# Mutating a nanobody against an avidin-like protein

The binder covered a patch of β-strands and adjoining loops on its target, an avidin/streptavidin family protein from Reyranella. The strands presented mostly small side chains, while the loops mixed asparagine with glycine, alanine and isoleucine.

Target sequence: MSRRVSSILGLGLSLAAAAVVPRAGAQSPSVVGTWANDHGSVLVVASVGPDGSLSGTYANNAPGYKCAGIAFPLLGWMDGPRISYTVRWKNASIDCASITSWTGYLNDGRLGVEWVLTYEENGATRVRIGSDSYHRQ

Starting nanobody: EVQLVESGGGVVQPGGSLRLSCAASGFTFDRYSDYWYRQAAGIERELIAYILSDGSTFYVDSVKGRFTISRDNSENTMYLQMNSLRAEDTGLYYCARLTIYYDSRKGNFPSYYHWGQGTLVTVSS

Folding the sequences together gives this model.
């Protein structure tokens, strides 16, 4: 269990300093929680599994988008500060014929990402790219 | 104006059950995602379960298999059935509803998590 308490590998130190804790479970849950960008889109990271897998939801607030305002499941990965997640914009009630993937990193309470969207326009599949920044709620 | 009201909390012994309700009113969007959070003393609120607009559900590992979330859209009410309760489940339970809606005239909407005031669950002998 070599968590961030690797200094515990020091010689015979008093774990009284451990005072346990800053928190049970060790490292703070740095990505779990609710995040929003400046446009009101919301990322909810519900859990990070022991293998780094992410579960949660994403609700897009893009004007003119028929899936806007609806939360969809996301799947992804966390590896240290690095993050990636994907939403398929389709559920039992609506199909927006699109997929977005985000890749980026957590830095000092901010989540900065590049995203890639595939979508349909005028009978053709297209790709767009962009960037975004999220702040914790 | 919008409102969420939790009810159903109380005192139970370990191994007991409770059913919490979250009644919603005043909301105009119809494709809601609803969330249950809990807060033990001295700890930040933690998400424990959610139900999406299509009825799909998620549970964190600490409650999976013991808690069941459901929603009755005709009554605009969400429920949390809690079985096999443990002392560690003690806390204040909140429901939350995410509202984001499209309005092209305004260009940009902040997201709104609407919260109830909570209902207290105490698991103790």
């Amino acid at each position: 269990m070599s968590r961030r308490v690797s200094s515990i590998l020091g010689l015979g130190l008093s774990l009284a300093a451990a005072a346990v804790v800053p928190r049970a479970g060790a490292q703070s849950p740095s990505v779990v929680g609710t995040w929003a960008n400046d446009h009101g889109s919301v990322l909810v990271v519900a859990s990070v599994g022991p293998d780094g897998s992410l579960s949660g939801t994403y609700a897009n607030n893009a004007p003119g988008y028929k899936c806007a305002g609806i939360a969809f499941p996301l799947l992804g990965w966390m590896d240290g500060p690095r993050i990636s997640y994907t939403v398929r914009w389709k559920n039992a009630s609506i199909d927006c014929a699109s997929i977005t993937s985000w890749t980026g990193y957590l830095n000092d309470g901010r989540l900065g990402v590049e995203w890639v969207l595939t979508y349909e326009e005028n009978g053709a599949t297209r790709v767009r790219i962009g960037s975004d920044s999220y702040h914790r709620q | 104006e919008v409102q969420l009201v939790e009810s159903g909390g109380g005192v139970v012994q370990p191994g007991g059950s409770l059913r919490l309700s979250c009644a919603a009113s005043g909301f105009t969007f119809d494709r809601y995602s609803d969330y249950w959070y809990r807060q033990a003393a001295g700890i930040e609120r933690e998400l424990i379960a959610y139900i999406l607009s299509d009825g799909s559900t998620f549970y964190v590992d600490s409650v999976k298999g013991r808690f069941t979330i459901s929603r009755d859209n005709s009554e605009n009410t969400m429920y949390l059935q809690m079985n096999s309760l443990r002392a560690e489940d003690t806390g204040l339970y909140y429901c939350a509803r995410l509202t984001i809606y499209y309005d092209s005239r305004k260009g940009n909407f902040p997201s709104y998590y609407h919260w109830g005031q909570g209902t207290l669950v105490t698991v103790s002998s």

Residues are numbered sequentially along each chain, not by an antibody scheme. All structures and binding outcomes here were computed predictions, and none was measured experimentally.

All three of the nanobody's binding loops, CDR1, CDR2 and CDR3, touched the target. Each mutant was made from and compared with the reference, the best design so far, initially the starting nanobody.

## Asparagine in place of Ser111

Ser111, in CDR3, lay against the target's Gly40. With asparagine there, predicted binding was essentially unchanged, and the reference stayed. The longer amide found no lasting partner, and the binder's Phe109 lost its backbone hydrogen bond to target Asn61.

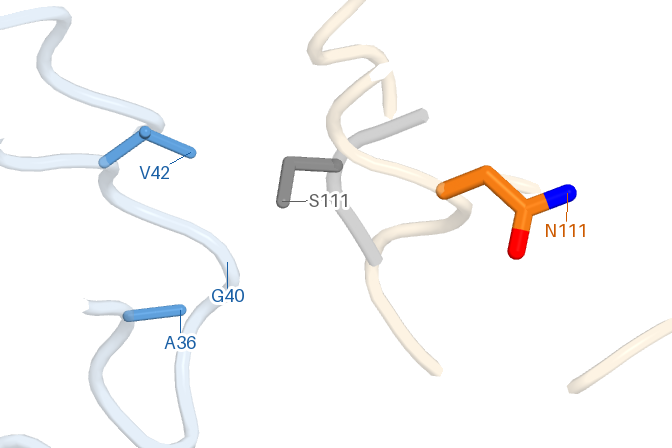
Asparagine in place of Ser111 near target Gly40 and Val42, with the old side chain gray, the new one orange and target residues blue. Dashes in these pictures mark polar contacts in a single prediction; the discussion ignores those that don't recur across predictions.

## Histidine in place of Asp54

Asp54, in CDR2, rested on target Asn91. Histidine made predicted binding much weaker. The mutant could not be placed reliably, so contacts offered no explanation, though this loop may prefer a compact carboxylate to a ring.

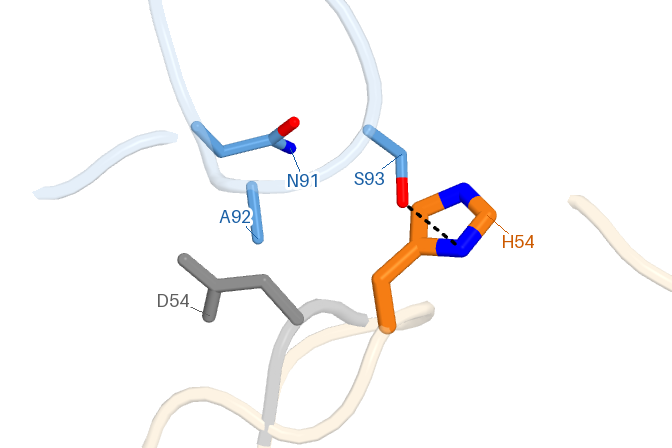
Histidine in place of Asp54, with target Asn91, Ala92 and Ser93.

## Phenylalanine in place of Tyr113

Tyr113, in CDR3, only grazed target Thr34 and Val44. Predicted binding was stronger with phenylalanine, and this mutant became the reference. The ring now packed against Val44, probably because losing the hydroxyl let it settle on a nonpolar surface without burying a polar group.

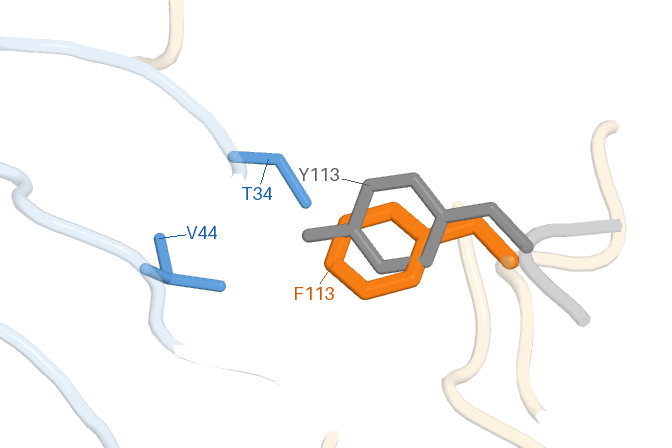
Phenylalanine in place of Tyr113, with target Thr34 and Val44.

## Asparagine in place of Ser53

Ser53, in CDR2, formed a hydrogen bond with target Asn91. Asparagine weakened predicted binding. Yet the bond survived, and the binder gained contacts, from Leu52 to target Ala71 and Phe72 and from Tyr112 to target Gly40. The contacts did not explain the loss.

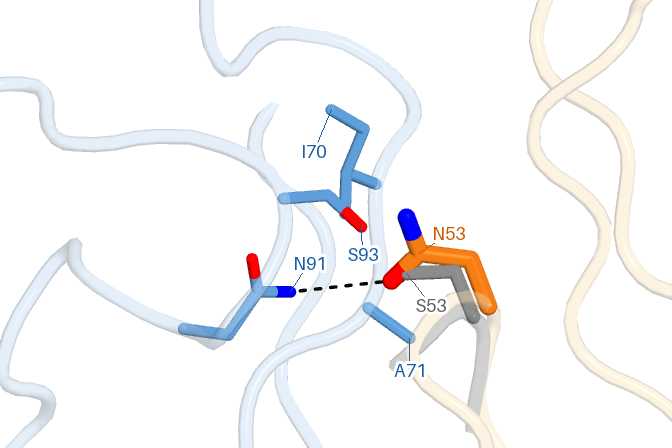
Asparagine in place of Ser53, with target Ala71 and Asn91.

## Valine in place of Ser33, tryptophan in place of Tyr35

In CDR1, Ser33 brushed target Ala71, while Tyr35 touched target Val44 and hydrogen-bonded to Thr57. Predicted binding was weaker for the pair.

Valine still only skimmed Ala71. Tryptophan reached target Ala46 but lost the hydrogen bond, and the binder shifted, gaining some contacts while its Asp54, Phe58 and Leu98 lost others. The larger ring may have displaced it, although neither mutation was tested alone.

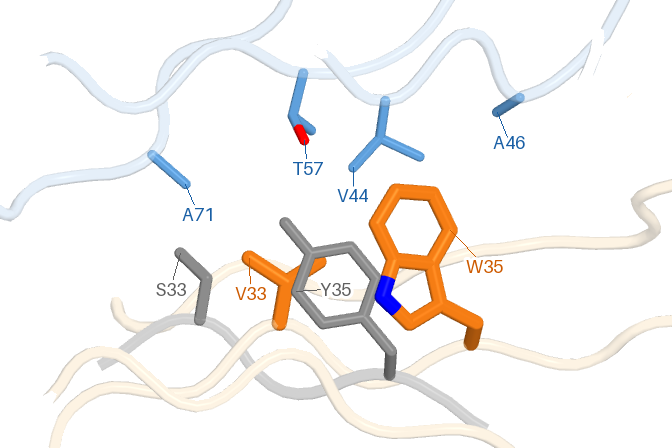
Valine in place of Ser33 and tryptophan in place of Tyr35, with target Val44, Thr57 and Ala71.

## Leucine in place of Arg31, glycine in place of Ser53

Arg31, in CDR1, leaned on target Ile70, and Ser53 bonded to target Asn91. Together the mutations gave weaker predicted binding. Leucine kept the Ile70 contact, whereas glycine made no persistent contact. The missing hydrogen bond or a looser CDR2 could have been responsible, as could the loss of arginine.

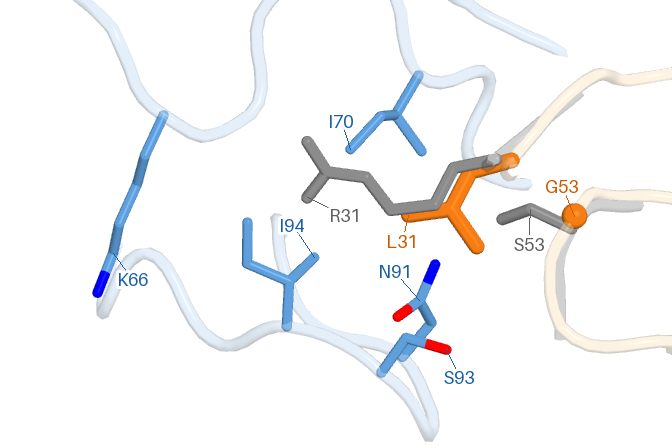
Leucine in place of Arg31 and glycine in place of Ser53, with target Ile70 and Asn91.

## Arginine in place of Ser53

This mutation exchanged the small hydroxyl bonded to target Asn91 for a long, positively charged side chain. Predicted binding was far weaker, and no dependable pose emerged. A site that accommodated serine may have lacked room for arginine.

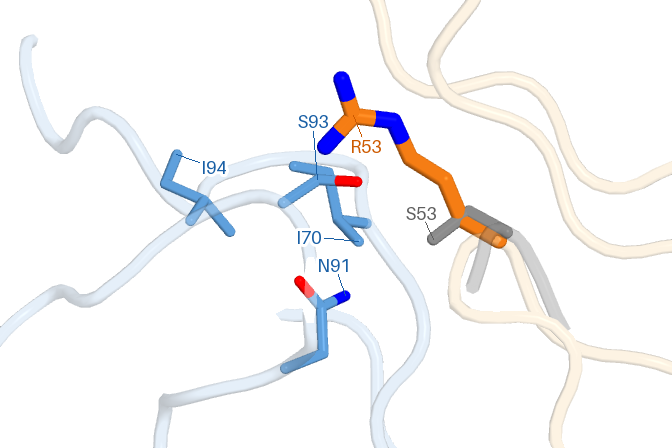
Arginine in place of Ser53, overlaid on the reference pose, with target Ile70, Asn91 and Ile94.

## Glutamine in place of Ser33, glycine in place of Asp54

Ser33 sat at the edge of target Ala71, and Asp54 against target Asn91. The double mutant's predicted binding was much weaker. Its position was uncertain, leaving the effects of added bulk in CDR1 and a lost side chain in CDR2 unresolved.

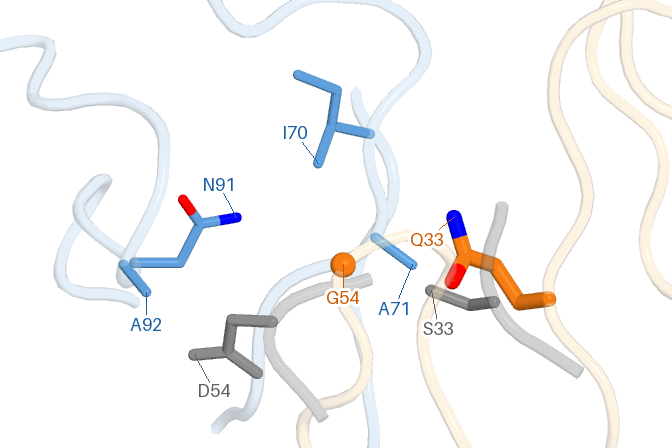
Glutamine in place of Ser33 and glycine in place of Asp54, with target Ala71 and Asn91.

## Arginine in place of Phe58

Phe58, in CDR2, covered the target's Ala46 and Ser55. Predicted binding became weaker with arginine, which gave up both contacts and only brushed target Pro73. A flat ring probably covered these small strand residues better than a flexible, charged chain could.

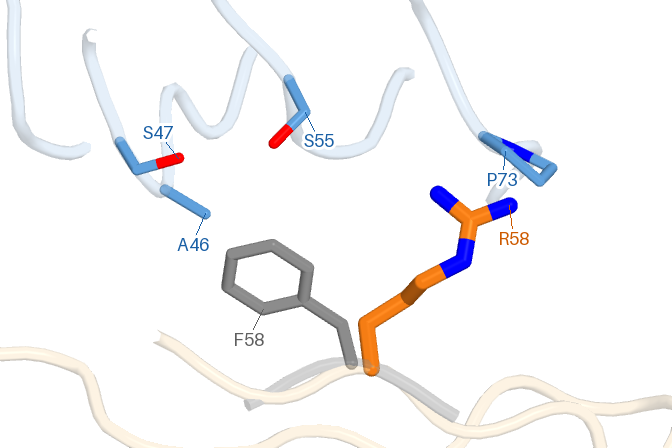
Arginine in place of Phe58, with target Ala46, Ser55 and Pro73.

## Tyrosine in place of Ser33

Ser33 made only glancing contact with target Ala71. Tyrosine left predicted binding much weaker, with no trustworthy placement. Crowding was a plausible cause, since a residue that touches little may still have little space around it.

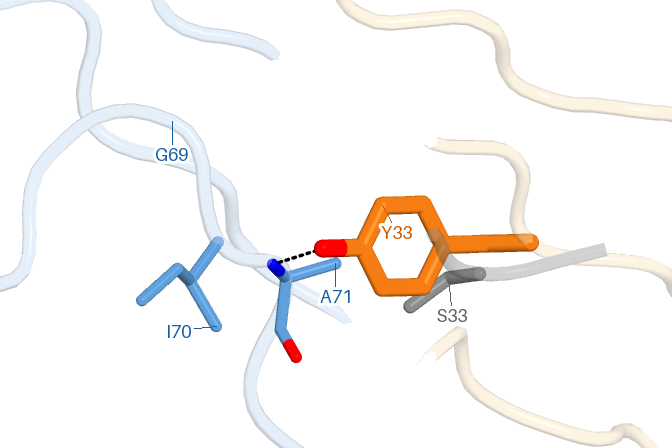
Tyrosine in place of Ser33, with target Gly69, Ile70 and Ala71.

## Glycine in place of Arg31, lysine in place of Ser53

Arg31 and Ser53 met the target's loops at Ile70 and Asn91, respectively. Predicted binding was far weaker after both were changed, and the binder's orientation was unclear. Lysine may have acted as arginine did at position 53, but glycine's share could not be separated.

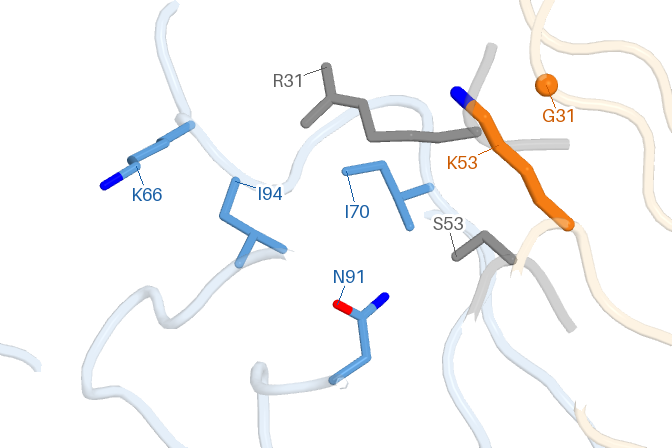
Glycine in place of Arg31 and lysine in place of Ser53, with target Ile70 and Asn91.

## Isoleucine in place of Ser33, serine in place of Phe58

Ser33 skimmed target Ala71, and Phe58 lay across target Ala46 and Ser55. This pair made predicted binding much weaker and yielded no reliable complex. Branched bulk at one site, removal of the ring at the other, or both could have contributed.

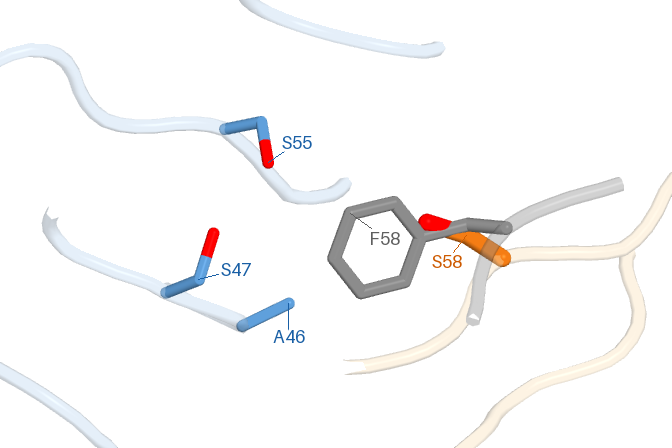
Serine in place of Phe58, with target Ala46, Ser47 and Ser55.

## Threonine in place of Tyr50

Tyr50, in CDR2, packed against target Gly56 and Thr57 and hydrogen-bonded to the Gly56 backbone. With threonine, predicted binding was far weaker and the pose uncertain. Threonine also carries a hydroxyl, but it was probably too short to reach the strand.

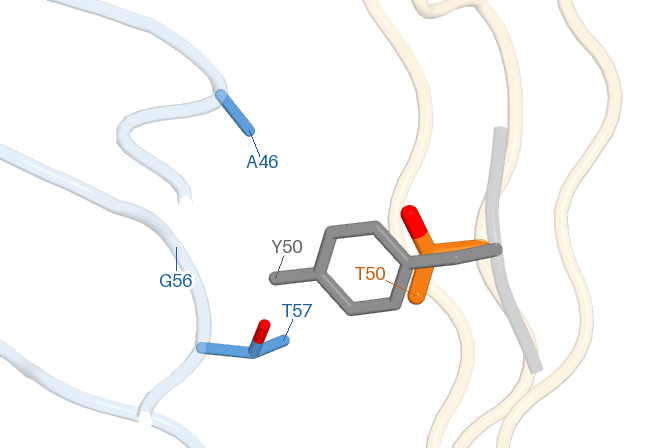
Threonine in place of Tyr50, overlaid on the reference pose, with target Gly56 and Thr57.

## Isoleucine in place of Pro110, asparagine in place of Ser111

In the reference's CDR3, Pro110 had no consistent target contact and Ser111 grazed target Val42. Predicted binding was much stronger, and this mutant, still carrying Phe113, became the reference.

Ile110 packed against target Gly40. Asn111 formed a backbone-to-backbone hydrogen bond with Gly40, bonded through its side chain to the target backbone at Gly40, Ala59 and Asn60, and touched Val42 and Ala59. Elsewhere, binder Phe29 gained contact with target Gly69, while Tyr50 lost its packing against target Gly56.

An amide can both donate and accept hydrogen bonds, which suits exposed backbone. Since asparagine alone had not helped the starting design, replacing the rigid proline may have let it reach these partners. Isoleucine was never tested alone, however, and Phe113 may also have mattered.

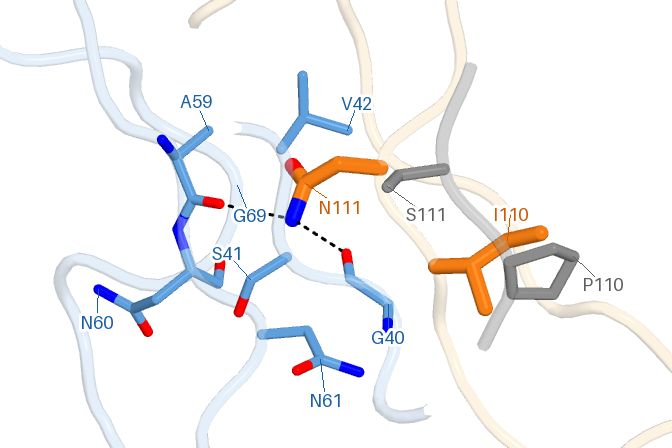
Isoleucine in place of Pro110 and asparagine in place of Ser111, with target Gly40, Val42, Ala59 and Asn60.

## Phenylalanine in place of Asn111

Asn111 bridged the target backbone at Gly40, Ala59 and Asn60. Phenylalanine made predicted binding much weaker. The ring touched target Val42, Ala59, Asn61 and Gly69, but the hydrogen bonds at this position vanished. Broader packing apparently could not replace them.

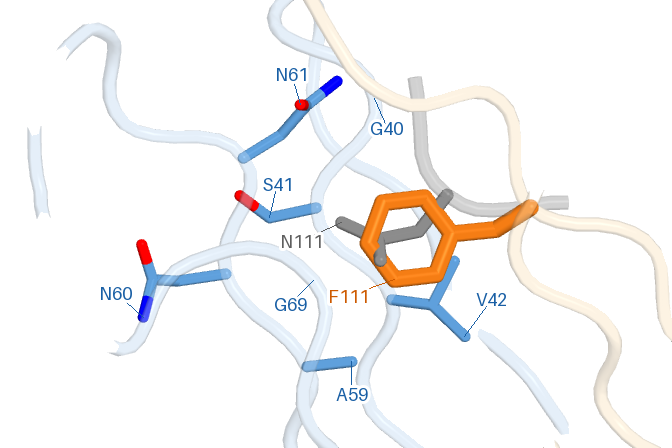
Phenylalanine in place of Asn111, with target Gly40, Val42, Ala59 and Asn61.

## Valine in place of both Arg31 and Asp54

Arg31 touched target Ile70, while Asp54 now lay against target Asn91 and Ala92 and hydrogen-bonded to the latter's backbone. Predicted binding was far weaker with two valines. They kept the packing but not the bond. Binder Phe29 also left target Gly69, although Tyr37 gained a bond to target Thr34. Losing the carboxylate was a plausible but unproven cause.

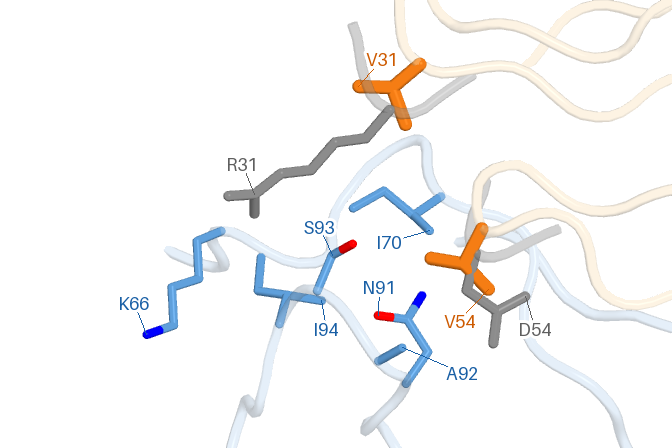
Valine in place of both Arg31 and Asp54, with target Ile70, Asn91 and Ala92.

## Lysine in place of Arg31, tyrosine in place of Phe113

Arg31 rested on target Ile70, and Phe113 now spanned target Thr34, Val42 and Val44. The mutant showed weaker predicted binding. Lysine retained its contact, but tyrosine kept only Val44, which binder Tyr35 stopped touching. This fitted the earlier preference for phenylalanine, without excluding an effect of lysine.

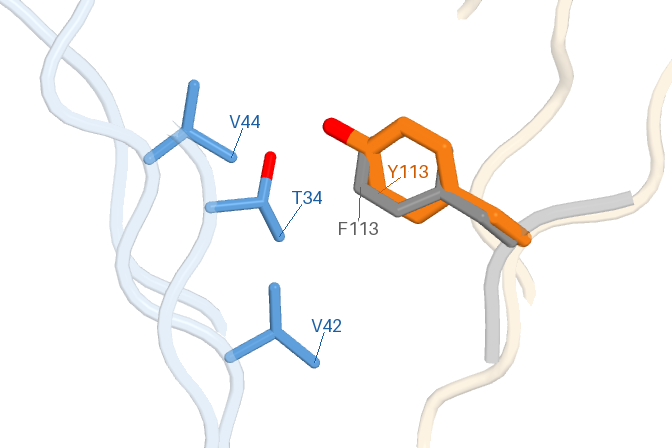
Tyrosine in place of Phe113, with target Thr34, Val42 and Val44.

## What the target wanted from a binder

The best design carried isoleucine in place of Pro110, asparagine in place of Ser111 and phenylalanine in place of Tyr113. Its interface was modelled with confidence, and its predicted binding was much stronger than the starting nanobody's.

Final sequence: EVQLVESGGGVVQPGGSLRLSCAASGFTFDRYSDYWYRQAAGIERELIAYILSDGSTFYVDSVKGRFTISRDNSENTMYLQMNSLRAEDTGLYYCARLTIYYDSRKGNFINYFHWGQGTLVTVSS

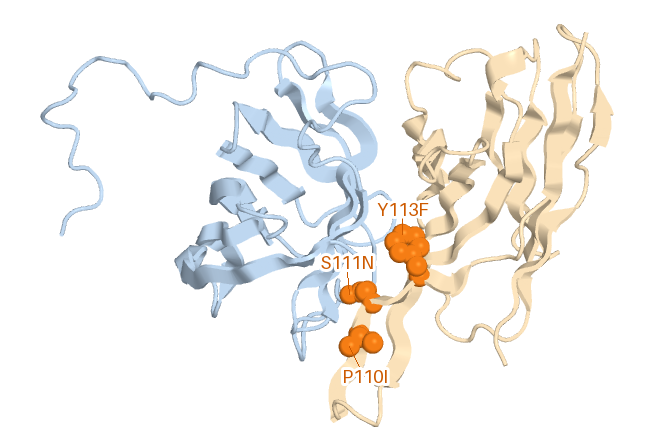
The whole final complex, with the target pale blue, the binder pale orange and side chains that differ from the start as orange spheres.

In CDR3, the predictions favored asparagine at 111, accompanied by isoleucine at 110, to bond with the target's exposed backbone, and a nonpolar ring at 113 over target Val42 and Val44. Across the strands, they favored keeping the binder's aromatic Tyr50 and Phe58 and, less certainly, Tyr35, with both tyrosines supplying hydrogen bonds. Beside target Asn91 and Ala92, they favored the short polar side chains of Ser53 and Asp54. Binder Arg31 was never mutated alone, so its importance remained open.

The predictions argued against bulk at binder positions 33 and 53, against removing the rings at 50 and 58, and against trading hydrogen bonds to the target's backbone for hydrophobic contact alone.